Researcher: The target is a group 1 truncated hemoglobin from an Oxalobacteraceae bacterium: MPSAIEQTIFDQYGGIPVVTEIVRDFYKRVMRRPNLRRYFLNVDVDHLIQHQIAFVSIAMGRMPHHYVGRNMRAAHQGRGITGASFNLMLELLSDTLNAHGFAENDVLQVLANVSTYKSQIVER

The starting design is a 68-residue minibinder: SNYFIDMIASFLFLVFLILYIRAEDSGSEEDKERAEKFRKEFEEFLEELAKDNPYAKQLLNILRAMQQ

Backbone model:
Amino acid sequence: MPSAIEQTIFDQYGGIPVVTEIVRDFYKRVMRRPNLRRYFLNVDVDHLIQHQIAFVSIAMGRMPHHYVGRNMRAAHQGRGITGASFNLMLELLSDTLNAHGFAENDVLQVLANVSTYKSQIVER
Amino acid sequence: SNYFIDMIASFLFLVFLILYIRAEDSGSEEDKERAEKFRKEFEEFLEELAKDNPYAKQLLNILRAMQQ
């Protein structure tokens, strides 16, 4: 399937359904660990997963065209972050991808994808 | 709270969990150092957000609890 390399990173991972399955399976494994499960007793894990899948879509080159679910209005609520905090976020993301063996070009593409949303995130 | 900010914080929290679990499972000093470096930087990020963002405050509380 040589054409998969010519598509976004998101398409290489099988799109939203596959990403959703991976994240949900990850949390099933987290909840089987008593030393971790205790920290999530008061956490709406489904809400957390929804946010994580949405961000993965952005990072992999696909953003949901609308913010599905009840948080659509929240996209314009509250304050953004500083440019310094945005840079710290990019550094954290870059370090993570490098540590997990992502090719340099894939790392740069993820950072570029996230950076296209900078104006919606940074206010000061 | 800002939905974009909540998405970013949630993903970084997922990354932290992956690093934390890897360090516990491997026991290697390299994995432990990587997880701790990420945790310190992520905590700094969350502390700034938590000033105005209850969701970020919740994640920060979890992160700090896991340190102990």

How does it sit?

Modeller: The structures and the effect of each change are all predicted, not measured. The binder's first helix lies along a largely hydrophobic surface, running from the target's I121 past F55 to F26. Its second helix covers the target's I81, M89 and L92, and its third reaches Y39, V43 and H47. This design is our first template, the one each mutant is made from and compared with until a better one replaces it.

Researcher: What happens with S1->D and D6->Y together?

Modeller: Expected binding is about the same. At the binder's tip, S1 grazes the target's A74, Q77 and G78, while aspartate finds no lasting partner. In the first helix, position 6 trades a faint contact with the target's H51 for one with R79. The pose shifts, with gains and losses elsewhere, and neither change is kept.

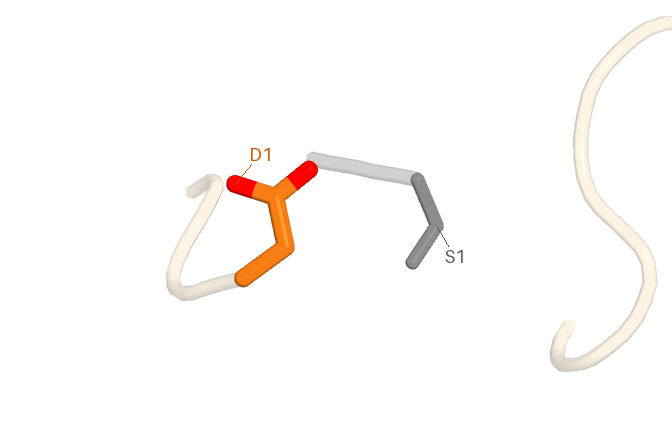
S1->D with the old binder laid onto the new pose, the old side chain gray and the new orange; target residues, blue in close-ups, are too distant to appear here. Only one of the repeated predictions is pictured each time, with dashes for its possible hydrogen bonds; the text counts only contacts that most of the models share.

Researcher: And F11->K, in the first helix?

Modeller: That is expected to be a far weaker binder. F11 rests against the target's F55, V56 and L93, and with lysine the binder cannot be placed reliably. Burying a charge among those hydrophobic side chains is probably costly.

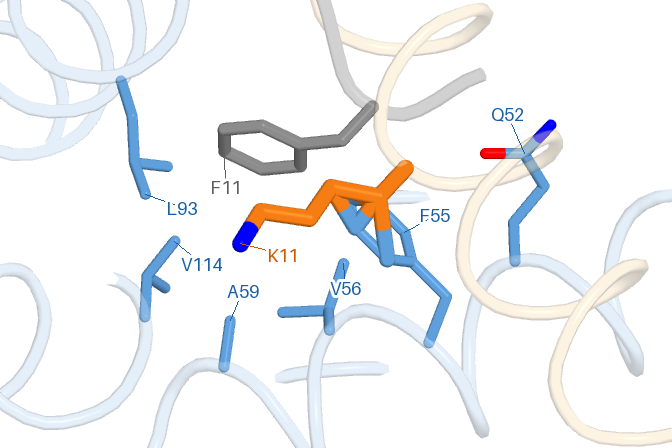
F11->K beside the target's F55, V56 and L93.

Researcher: What about L14->Y with A65->L?

Modeller: Predicted binding holds level. In the first helix, tyrosine keeps leucine's contacts with the target's F26 and Q52 and adds Y27. In the third, L65 still touches the target's Y39 but lacks alanine's backbone hydrogen bond to it. The extra bulk seems tolerated, but the template stays.

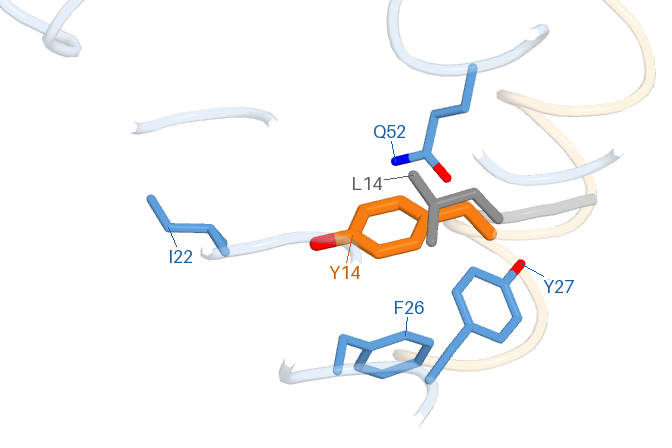
L14->Y among the target's I22, F26, Y27 and Q52.

Researcher: How does F11->V fare?

Modeller: A much weaker binder is expected. No dependable pose replaces the one in which F11 meets the target's F55, V56 and L93. Valine is hydrophobic but short, which suggests that this template needs the ring's reach as well.

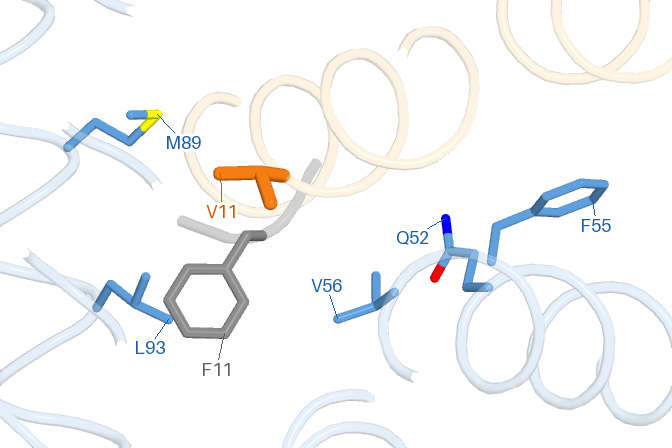
F11->V with the target's F55, V56, M89 and L93.

Researcher: What does L49->M do in the second helix?

Modeller: It too is expected to be a far weaker binder. Leucine sits against the target's I81, whereas the mutant's placement is uncertain. A branched side chain may fit better than flexible methionine, but that small contact hardly explains so large an effect.

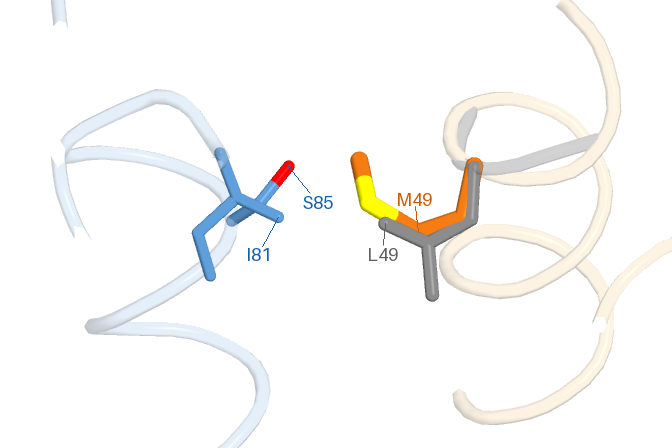
L49->M near the target's I81 and S85, with the mutant laid onto the earlier design's pose.

Researcher: And N2->E, in the opening loop?

Modeller: It should bind much as before, by prediction. Asparagine brushes the target around A75, R79 and Q120, and glutamate makes no steady contact. Those light touches apparently matter little here.

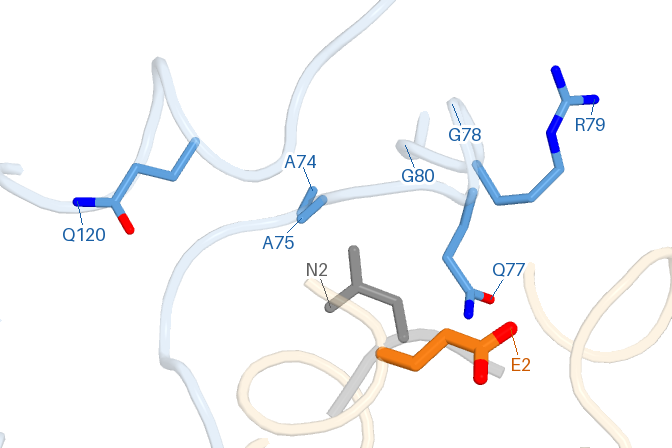
N2->E with the target's A75, Q77, G78, R79 and Q120.

Researcher: What about M7->V, in the first helix?

Modeller: This mutant is expected to be a stronger binder, and it becomes the template. Valine keeps methionine's contacts with the target's H51, A54 and F55 but gives up I58, while the binder's F11 loses the target's V56. Lost contacts don't explain a gain; perhaps a compact side chain sacrifices less freedom on binding.

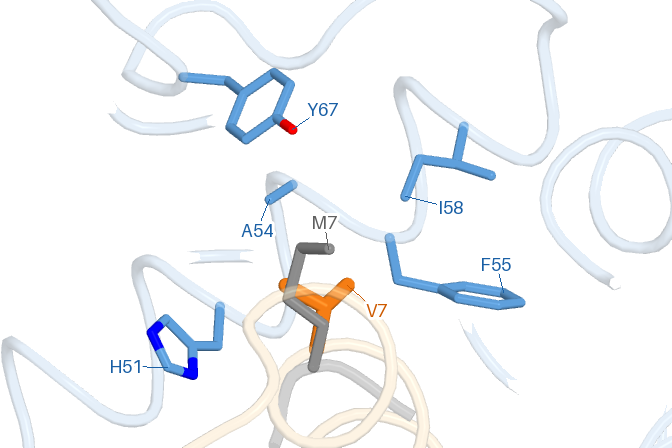
M7->V beside the target's H51, A54, F55 and I58.

Researcher: Then V7->I, at the same position?

Modeller: No real difference in binding is expected. Isoleucine keeps valine's partners and regains the target's I58, so that contact seems not to be decisive. Both residues branch close to the backbone, which may be what suits this spot. V7 stays.

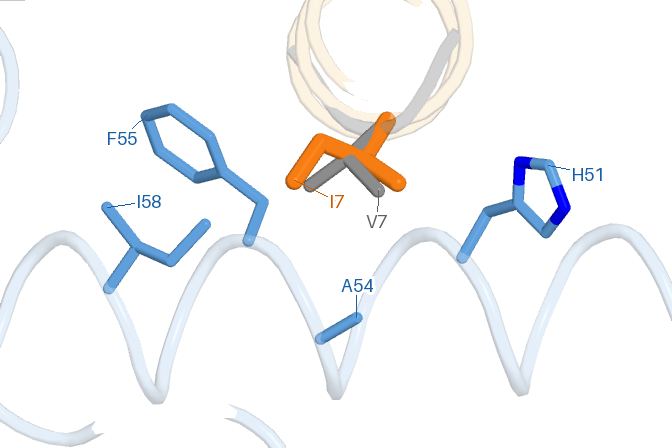
V7->I with the target's H51, A54, F55 and I58.

Researcher: How about F4->W, near the start of that helix?

Modeller: It is expected to be neither stronger nor weaker. F4 already lies against the target's I58, Y67, Y117, Q120 and I121. Tryptophan adds P64 and a hydrogen bond to Q120, but the binder's I5 loses the target's I121, and the binder's A65 loses its hydrogen bond. These may cancel out.

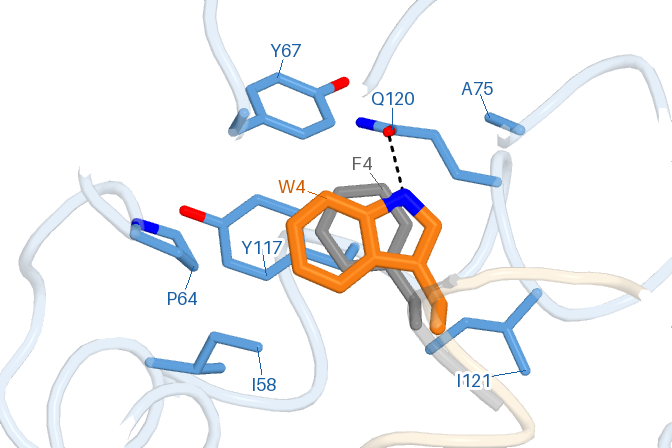
F4->W among the target's I58, P64, Y67, Y117, Q120 and I121.

Researcher: And F11->L combined with E44->D?

Modeller: The prediction is a far weaker binder. In the template, F11 meets the target's F55 and L93, and E44 in the second helix meets the target's L88. The mutant has no trustworthy pose. Losing the ring would fit the earlier results at position 11, but aspartate is shorter than glutamate and less suited to a helix, so either change could contribute.

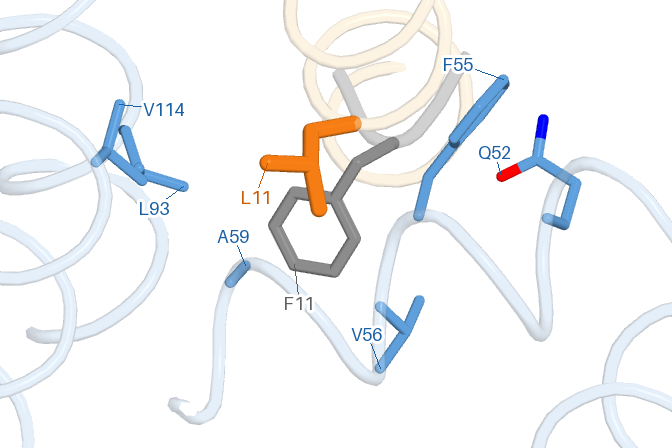
F11->L beside the target's F55, V56 and L93.

Researcher: What comes of R34->K?

Modeller: Expected binding is essentially unchanged. Neither side chain holds a contact with the target from this second-helix position, and the positive charge is preserved. The template keeps arginine.

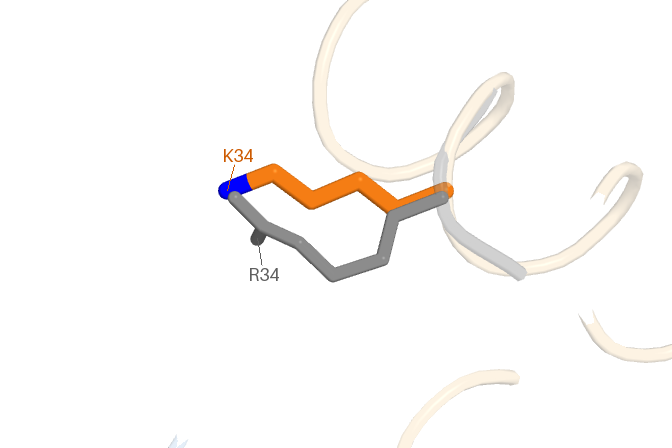
R34->K, with no target residue near enough to draw.

Researcher: What about L14->I with E44->A?

Modeller: Together they are expected to make a much weaker binder. Isoleucine retains the target's F26 and Q52, while alanine only skims the target's L88, and the binder's F13 loses the target's L48. Other contacts appear, so the size of the drop is not well explained. Both mutants that shorten E44 fare badly, but neither isolates it.

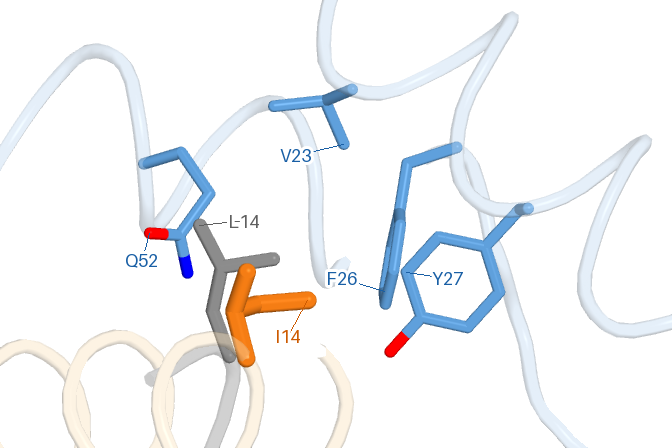
L14->I with the target's V23, F26, Y27 and Q52.

Researcher: And I8->F with F11->G?

Modeller: This pair is expected to give a stronger binder, and both changes enter the template. I8 touches the target's F55 and M89, whereas F8 reaches F55, F86, L90, V114 and I121. A helical turn away, G11 only grazes the target's Q52 and F55. The binder's L12, I18 and L19 also gain contacts, though its F4 loses some. Plausibly the new ring takes over as the hydrophobic anchor and glycine lets the helix settle, which would explain why F11 can go now. Neither change appears alone, so the credit belongs to the pair.

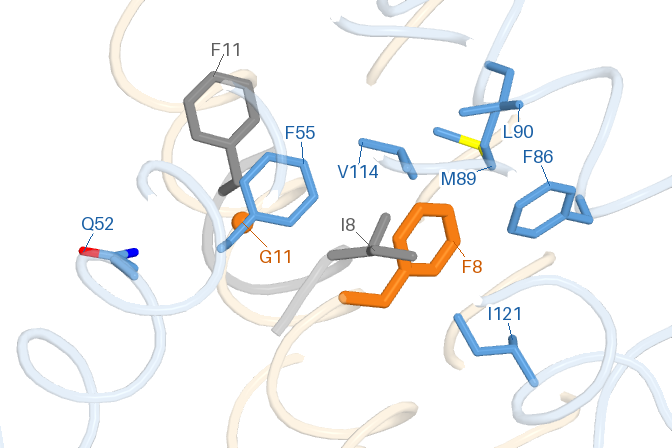
I8->F and F11->G among the target's Q52, F55, F86, L90, V114 and I121.

Researcher: Farther along that helix, what does L17->F do?

Modeller: Binding is predicted to be on a par with the template's. The ring keeps leucine's contacts with the target's F26, Y27 and F40 and adds V30 and L36. The binder's Y20 loses L36, among other shifts, so the packing may simply be redistributed. L17 stays.

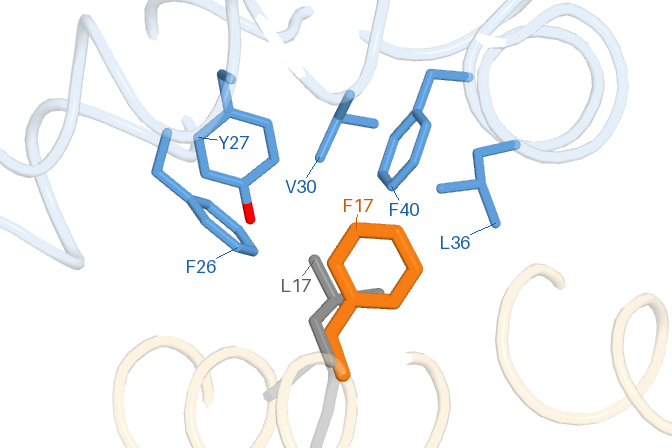
L17->F with the target's F26, Y27, V30, L36 and F40.

Researcher: And F8->L?

Modeller: A weaker binder is expected. Leucine still reaches the target's F86 and I121 but loses F55, L90 and V114, and the salt bridge from the binder's D52 to the target's R79 disappears. This suggests that, alongside G11, the larger ring fills the pocket better, and F8 is kept.

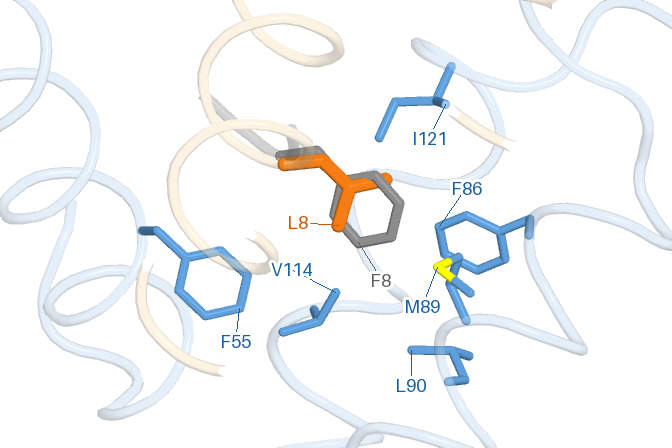
F8->L among the target's F55, F86, L90, V114 and I121.

Researcher: What about I5->V?

Modeller: It is expected to be a comparable binder. Either side chain reaches the target's I121 from the first helix, so the extra methyl group seems dispensable. The binder's I18 and R22 lose their links to the target's H100 and A99 at little apparent cost. The template is unchanged.

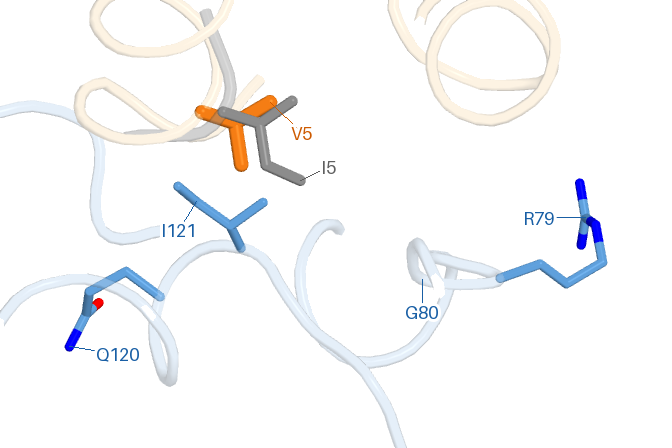
I5->V near the target's R79, G80, Q120 and I121.

Researcher: Which design comes out best overall?

Modeller: The one carrying M7->V, I8->F and F11->G. It is expected to be a far stronger binder than the start, and its interface is predicted with confidence. Its sequence is: SNYFIDVFASGLFLVFLILYIRAEDSGSEEDKERAEKFRKEFEEFLEELAKDNPYAKQLLNILRAMQQ

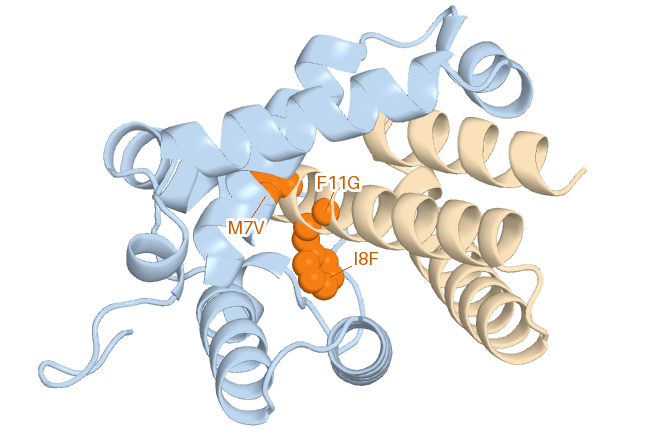
The whole final complex, with the target pale blue, the binder pale orange and the side chains that differ from the start as orange spheres.

Researcher: So what does this target want from a binder?

Modeller: The predictions favor a hydrophobic first helix, with phenylalanine at 8 reaching the target's F55, F86, L90, V114 and I121, paired with glycine at 11. They favor valine or isoleucine at 7. An aromatic residue at 4 and leucines at 14 and 17 extend the interface, and enlarging them brings no clear gain. The second helix covers the target's I81, M89 and L92, while the binder's D25, E48 and D52 form modelled salt bridges with the target's R33, R124 and R79, though no mutant isolates their value.

The predictions argue against replacing F11 without a ring at 8, shrinking F8 to leucine, or putting methionine at 49. Shortening E44 or placing isoleucine at 14 is also suspect, though the evidence there comes only from paired changes.